Interviewer: A tryptophan in a loop near the end of the chain marks this site on UPF0102 protein HN454_06650, the target of a 74-residue helical minibinder.

The target reads: MKQKAEQTSIAGQQAEQAASLFLQQQGYTLLDQNYRFKGGEIDLILRNNKRLLFAEVRMRNNPHYGDGAESVTYAKQRRISRTALHYLQRHPQFDAYDLRFDVLSATHDGQQYQFNWFKEAFWPGDN

The starting binder reads: QAAEERRIIKERASRLLPRYGEEELDDLALIVVLYYRRVRMLARDRGDVNPEEMYRQLARRQGIEYDTLMRILN

Computed backbone of the complex, before any changes:
Amino acid sequence: MKQKAEQTSIAGQQAEQAASLFLQQQGYTLLDQNYRFKGGEIDLILRNNKRLLFAEVRMRNNPHYGDGAESVTYAKQRRISRTALHYLQRHPQFDAYDLRFDVLSATHDGQQYQFNWFKEAFWPGDN
Amino acid sequence: QAAEERRIIKERASRLLPRYGEEELDDLALIVVLYYRRVRMLARDRGDVNPEEMYRQLARRQGIEYDTLMRILN
């Protein structure tokens, strides 16, 4: 029980670390991870060419369904949005940056993580 | 600047939507600020963006009049 839950948490951390490296290989620079504000959390915050990317990393539950925008509930989107705005308040150098909210859906093939990258997976207010 | 934009938008929304509670006003202001930034970003990058249609869709989803939304933004 406890060992299985701890292994799940470790797997989630490993997926986030792998997602960070994947995005950096795509030209992004990691700015922060596990950024928290008032009960919300953003897994990864990165930048590339005046783009500020807020990325949510998810383990894929069904590869055919529910990975993109549907994987982030309205309540979760609200918390992410509040946390992102707080980040902008604390980092005014990014005020003119273009924002993007992505989801990376992870699967593990027994050797390494593979990602399905849902660019612009959601925007606050679209649901 | 983003915090100031949110504060101003929330203040306008409270005057224009007096039946909204504090939490509803907070949520609306957050959504509107981020949507305003999205519209500006897309309009700059894509010549075929229709900001009016985007704001009309936002107003519909939020259950408010389009004219009310535009007054909150301006």

How should I take the results?

Designer: The structures are computed, so every effect on binding is a prediction, not a measurement. Each variant alters the incumbent, the best binder so far, and is compared with it.

Interviewer: What does arginine 38 to glutamine do?

Designer: Arg38, on binder helix 2, lies against target Trp123 and forms a salt bridge with target Asp126. The substitution is predicted to destabilize the complex greatly and is dropped. The binder can no longer be placed with confidence, so I can only infer that glutamine is too small to replace those contacts.

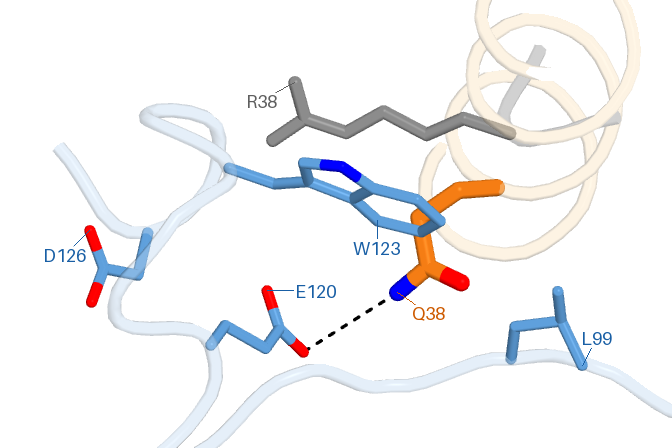
Arginine 38 to glutamine, with the old side chain gray, the new one orange, and target residues including Trp123 and Asp126 blue. The close-ups each come from a single predicted structure, whose polar contacts are dashed; the discussion ignores those that don't recur across predictions.

Interviewer: And glutamine 1 to glycine with aspartate 45 to lysine?

Designer: Gln1, at the binder's tip, touches target Asp95, while Asp45, on binder helix 2, faces the like charge of target Asp98. The modelled interface improves, making this the incumbent. Gly1 keeps little contact, and Lys45 pairs with Asp98. Turning repulsion into attraction probably helps, though neither substitution is tested alone.

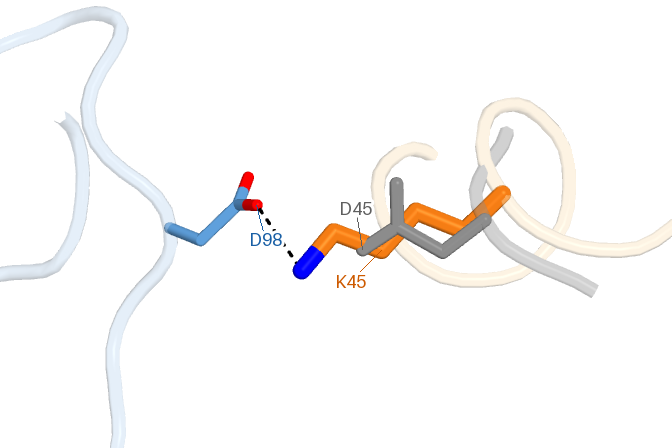
Aspartate 45 to lysine, beside target Asp98.

Interviewer: What about isoleucine 31 to glutamine?

Designer: Ile31, on binder helix 2, grazes target Tyr74, Pro124 and Gly125. This variant is expected to be a weaker binder. Gln31 hydrogen-bonds to the Gly125 backbone, but binder Asp27 loses contacts with target Arg78 and Arg82, and binder Leu34 its packing against target Trp123. The new bond may not repay that disturbance.

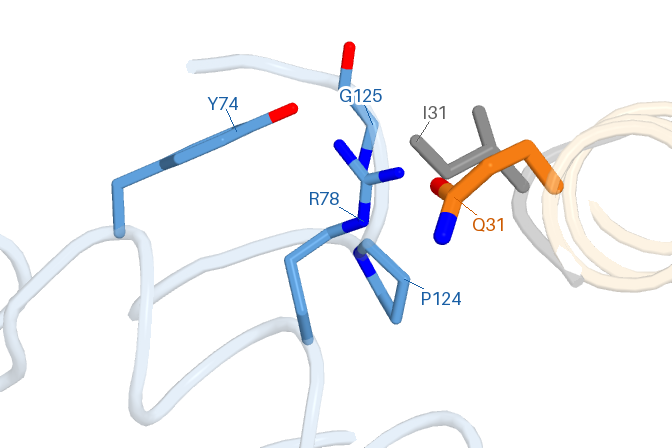
Isoleucine 31 to glutamine, near target Tyr74, Arg78, Pro124 and Gly125.

Interviewer: Suppose isoleucine 31 to serine comes with leucine 58 to asparagine?

Designer: Ile31 has those same light contacts, and Leu58, on binder helix 3, brushes target Gly125. The modelled interface deteriorates sharply. Both new residues still skim the target loop, but binder Val33 and Tyr35 come away from target Leu85 and Trp123, respectively. The hydrophobic originals may brace the binder's helices, though their shares cannot be separated.

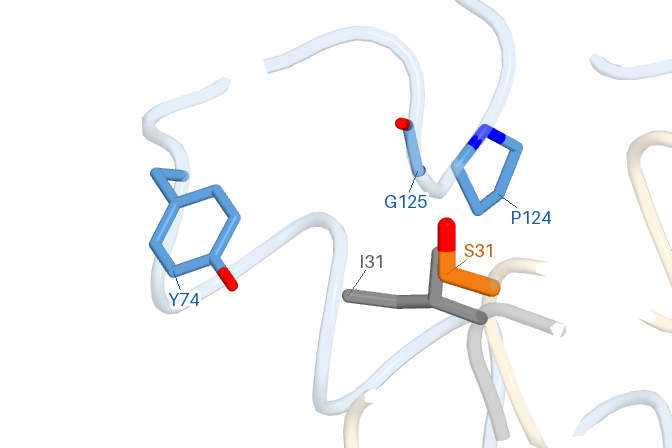
Isoleucine 31 to serine, near target Tyr74, Pro124 and Gly125.

Interviewer: How does arginine 6 to tyrosine fare?

Designer: Arg6, on binder helix 1, sits near another positive charge, target Arg82. The substitution is predicted to stabilize the complex greatly and joins the incumbent. Tyr6 rests against target Leu85, so the gain likely combines relief from repulsion with a ring covering a hydrophobic surface.

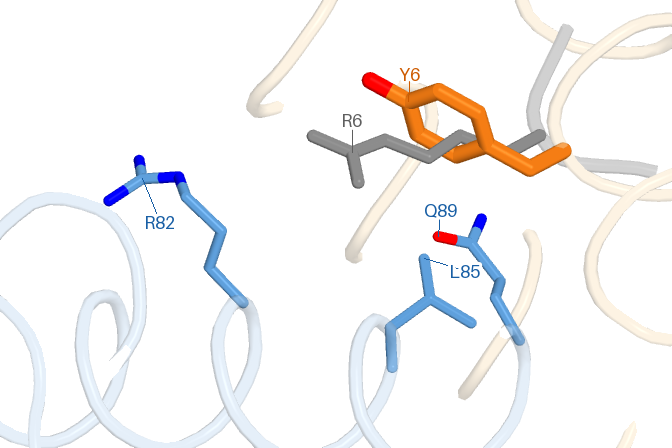
Arginine 6 to tyrosine, with target Arg82, Leu85 and Gln89.

Interviewer: And tyrosine 6 to tryptophan?

Designer: Tyr6 covers target Leu85. The prediction is essentially unchanged, so tyrosine stays. Trp6 covers the same leucine, suggesting that either aromatic ring serves.

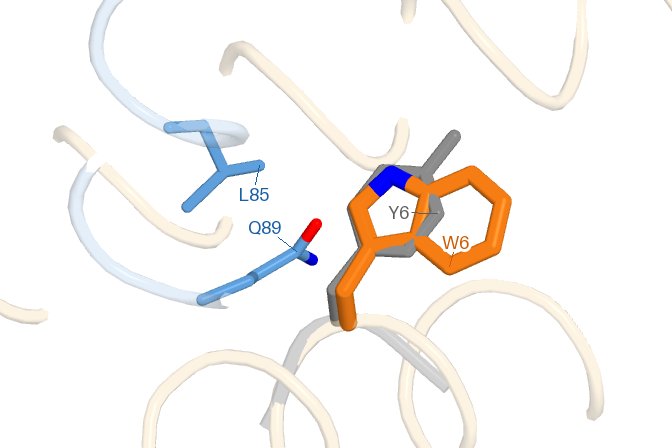
Tyrosine 6 to tryptophan, with target Leu85 and Gln89.

Interviewer: What of alanine 2 to serine plus tyrosine 6 to arginine?

Designer: On binder helix 1, Ala2 nestles against target Leu88 and hydrogen-bonds through its backbone to target Asp95, while Tyr6 meets target Leu85. A weaker binder is expected. Ser2 makes only glancing contact, Arg6 again approaches target Arg82, and binder Arg37 loses its salt bridge to Asp95. Renewed repulsion fits the earlier result at position 6, but serine's part is unresolved.

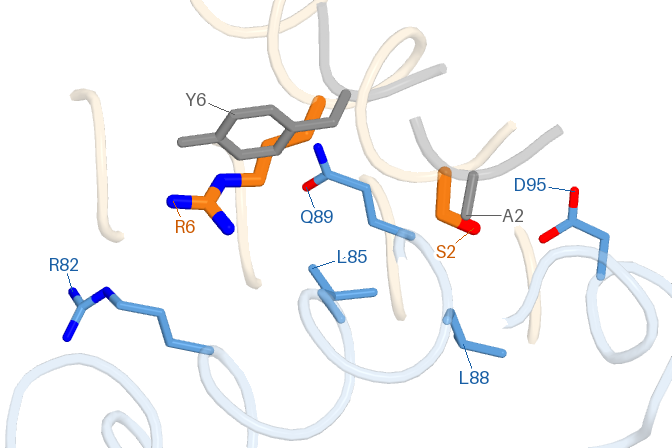
Alanine 2 to serine and tyrosine 6 to arginine, with target Arg82, Leu85, Leu88 and Asp95.

Interviewer: What happens with leucine 30 to glutamine?

Designer: Leu30, on binder helix 2, lies against Ser81, Arg82 and Leu85 of the target's helix. The modelled interface deteriorates. Gln30 keeps Arg82 and Leu85 but loses Ser81, perhaps because a long polar side chain fits this spot poorly.

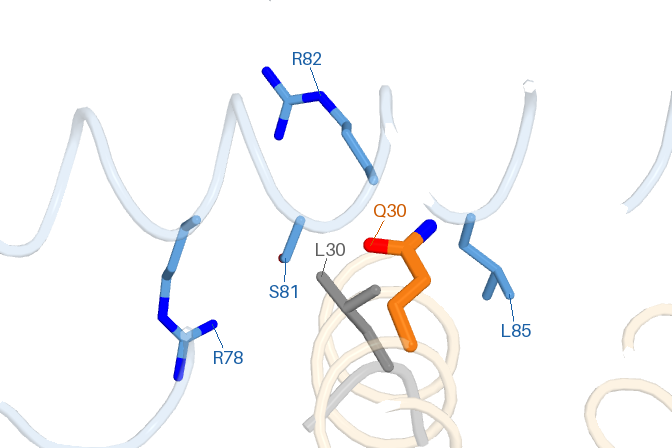
Leucine 30 to glutamine, facing target Ser81, Arg82 and Leu85.

Interviewer: And arginine 38 to tryptophan?

Designer: Arg38 spans target Trp123 and Asp126. Predicted binding holds level, and arginine stays. Trp38 lies against both without a salt bridge. Since glutamine fares so poorly here, I infer that a broad ring can make up for the missing charge.

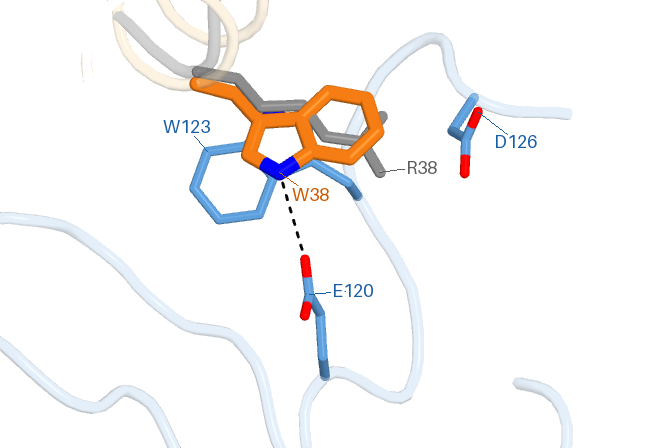
Arginine 38 to tryptophan, with target Glu120, Trp123 and Asp126.

Interviewer: How about arginine 37 to lysine?

Designer: Arg37, on binder helix 2, holds target Asp95 by a salt bridge and a hydrogen bond to its backbone. The modelled interface is comparable, so the incumbent stands. Lys37 keeps the hydrogen bond and touches target Leu99, which may offset the lost bridge.

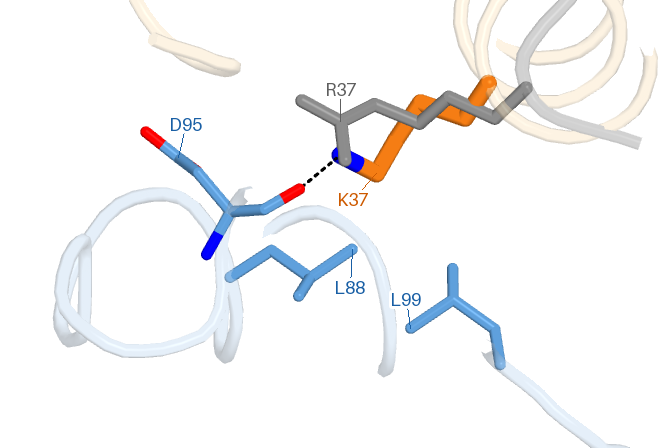
Arginine 37 to lysine, near target Leu88, Asp95 and Leu99.

Interviewer: What follows from glycine 1 to tyrosine with arginine 61 to lysine?

Designer: Gly1 hardly reaches target Asp95. Arg61, on binder helix 3, hydrogen-bonds to the backbone of target Gly125 and forms a salt bridge with target Asp126. The pair is expected to bind about as well as the incumbent and is not kept. Tyr1 leans on Asp95, while Lys61 loses the bridge and bonds to the Asp126 backbone. The effects could be small or could cancel.

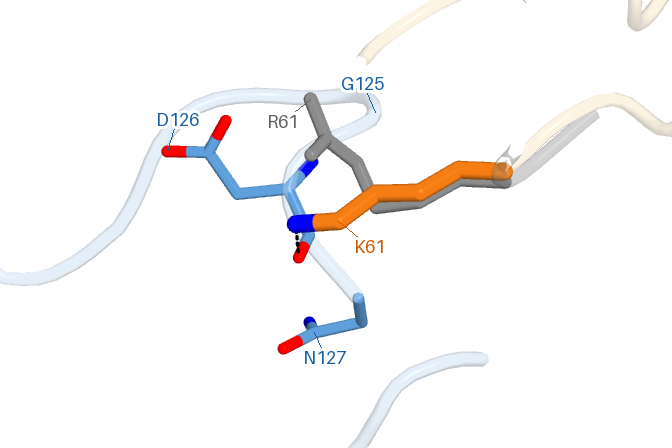
Arginine 61 to lysine in the paired variant, with target Gly125, Asp126 and Asn127.

Interviewer: And arginine 61 to lysine alone?

Designer: Arg61 again starts against target Gly125 and Asp126. No real change is predicted, so it remains. Lys61 bonds to the Asp126 backbone and also touches target Asn127. That suggests Tyr1 contributes little to the previous variant.

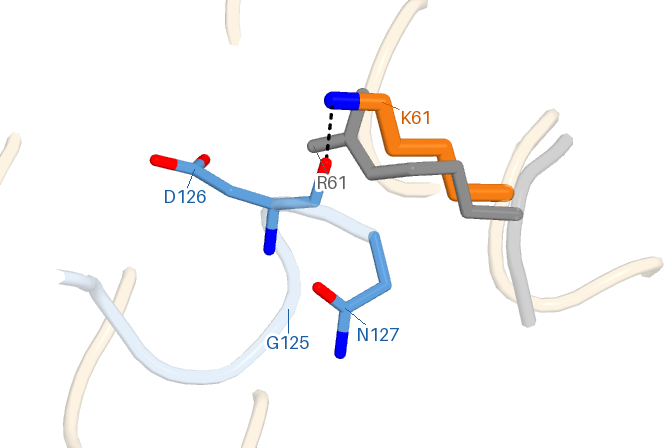
Arginine 61 to lysine alone, with target Gly125, Asp126 and Asn127.

Interviewer: Suppose leucine 30 to glutamine accompanies arginine 38 to phenylalanine?

Designer: Leu30 meets target Ser81, Arg82 and Leu85, and Arg38 meets target Trp123 and Asp126. Together the substitutions are predicted to destabilize the complex severely. Gln30 again loses Ser81, and Phe38 reaches only Trp123. The drop exceeds that for Gln30 alone, so losing Asp126 may add to it, although Phe38 is never tested separately.

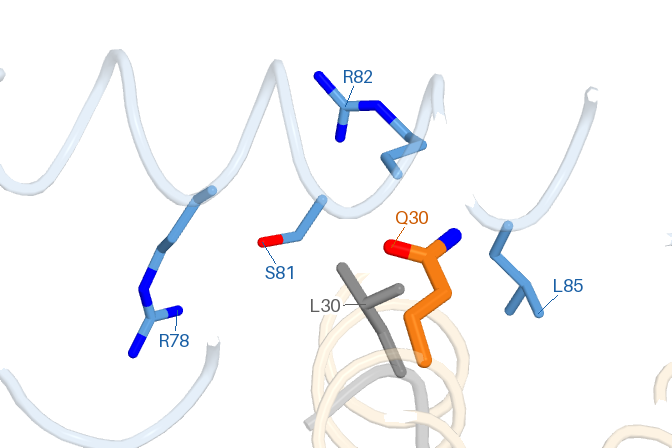
Leucine 30 to glutamine in the paired variant, facing target Ser81, Arg82 and Leu85.

Interviewer: What about leucine 30 to threonine?

Designer: Leu30 sits on target Ser81, Arg82 and Leu85. This variant is expected to be a stronger binder and becomes the incumbent. Thr30 keeps those contacts, while binder Ile31 and Tyr35 settle against target Pro124 and Gly125, respectively. Threonine and glutamine are both polar, so compact shape is the likelier explanation.

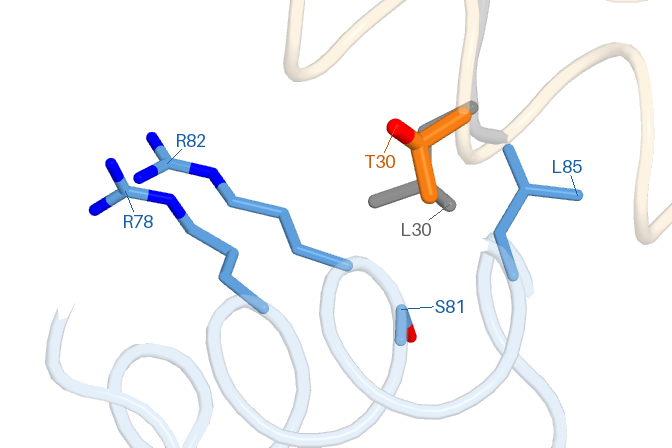
Leucine 30 to threonine, facing target Ser81, Arg82 and Leu85.

Interviewer: And arginine 46 to asparagine?

Designer: Arg46 lies in a binder loop without lasting contact with the target. The prediction stays level, and the incumbent holds. Asn46 is equally detached. Binder Ile31 and Tyr35 lose their newly gained contacts, so those alone probably do not explain threonine's advantage.

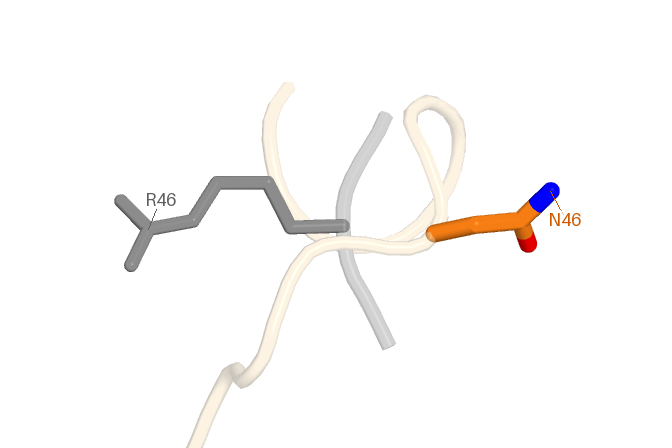
Arginine 46 to asparagine, with no target residue near enough to draw.

Interviewer: How does glutamate 23 to valine fare?

Designer: Glu23, on binder helix 2, forms a salt bridge with target Arg82. The modelled interface neither improves nor deteriorates appreciably, so glutamate stays. Val23 has no persistent partner. The bridge may be dispensable because binder Asp27 also pairs with Arg82 in the incumbent.

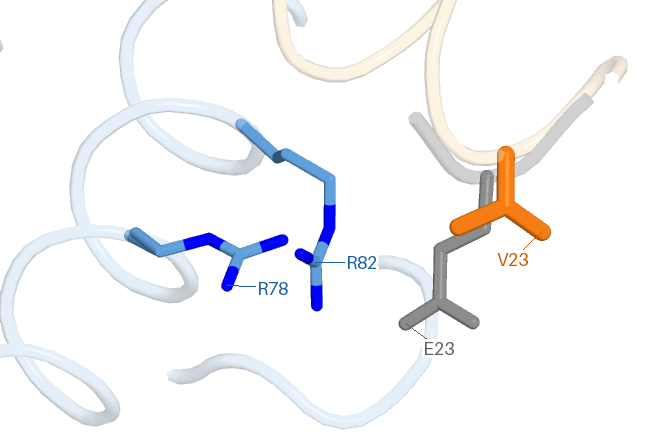
Glutamate 23 to valine, near target Arg78 and Arg82.

Interviewer: Which design is best overall?

Designer: The one carrying glutamine 1 to glycine, arginine 6 to tyrosine, leucine 30 to threonine and aspartate 45 to lysine. It is expected to be a far stronger binder than the start, and its interface is modelled with confidence.

It reads: GAAEEYRIIKERASRLLPRYGEEELDDLATIVVLYYRRVRMLARKRGDVNPEEMYRQLARRQGIEYDTLMRILN

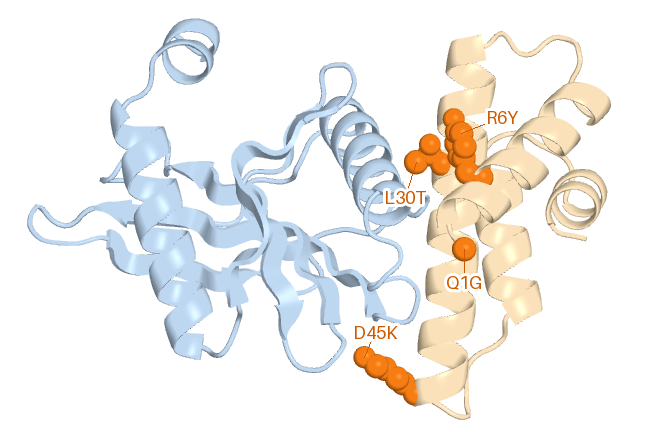
The final complex, with the target pale blue, the binder pale orange, and side chains that differ from the start as orange spheres.

Interviewer: So what does this target want from a binder?

Designer: Along the target's helix, the predictions favor an aromatic ring at binder position 6 over target Leu85, and compact threonine at 30 against target Ser81, Arg82 and Leu85. At 38 they favor arginine or tryptophan, reaching both target Trp123 and Asp126. Positive side chains at binder positions 37 and 45 appear to suit target Asp95 and Asp98, and hydrophobic residues seem preferable at 31 and possibly 58. Binder positions 1, 23, 46 and 61 tolerate the substitutions tried. The predictions argue against glutamine at 30, 31 or 38, and against like charges facing target Arg82 or, probably, Asp98.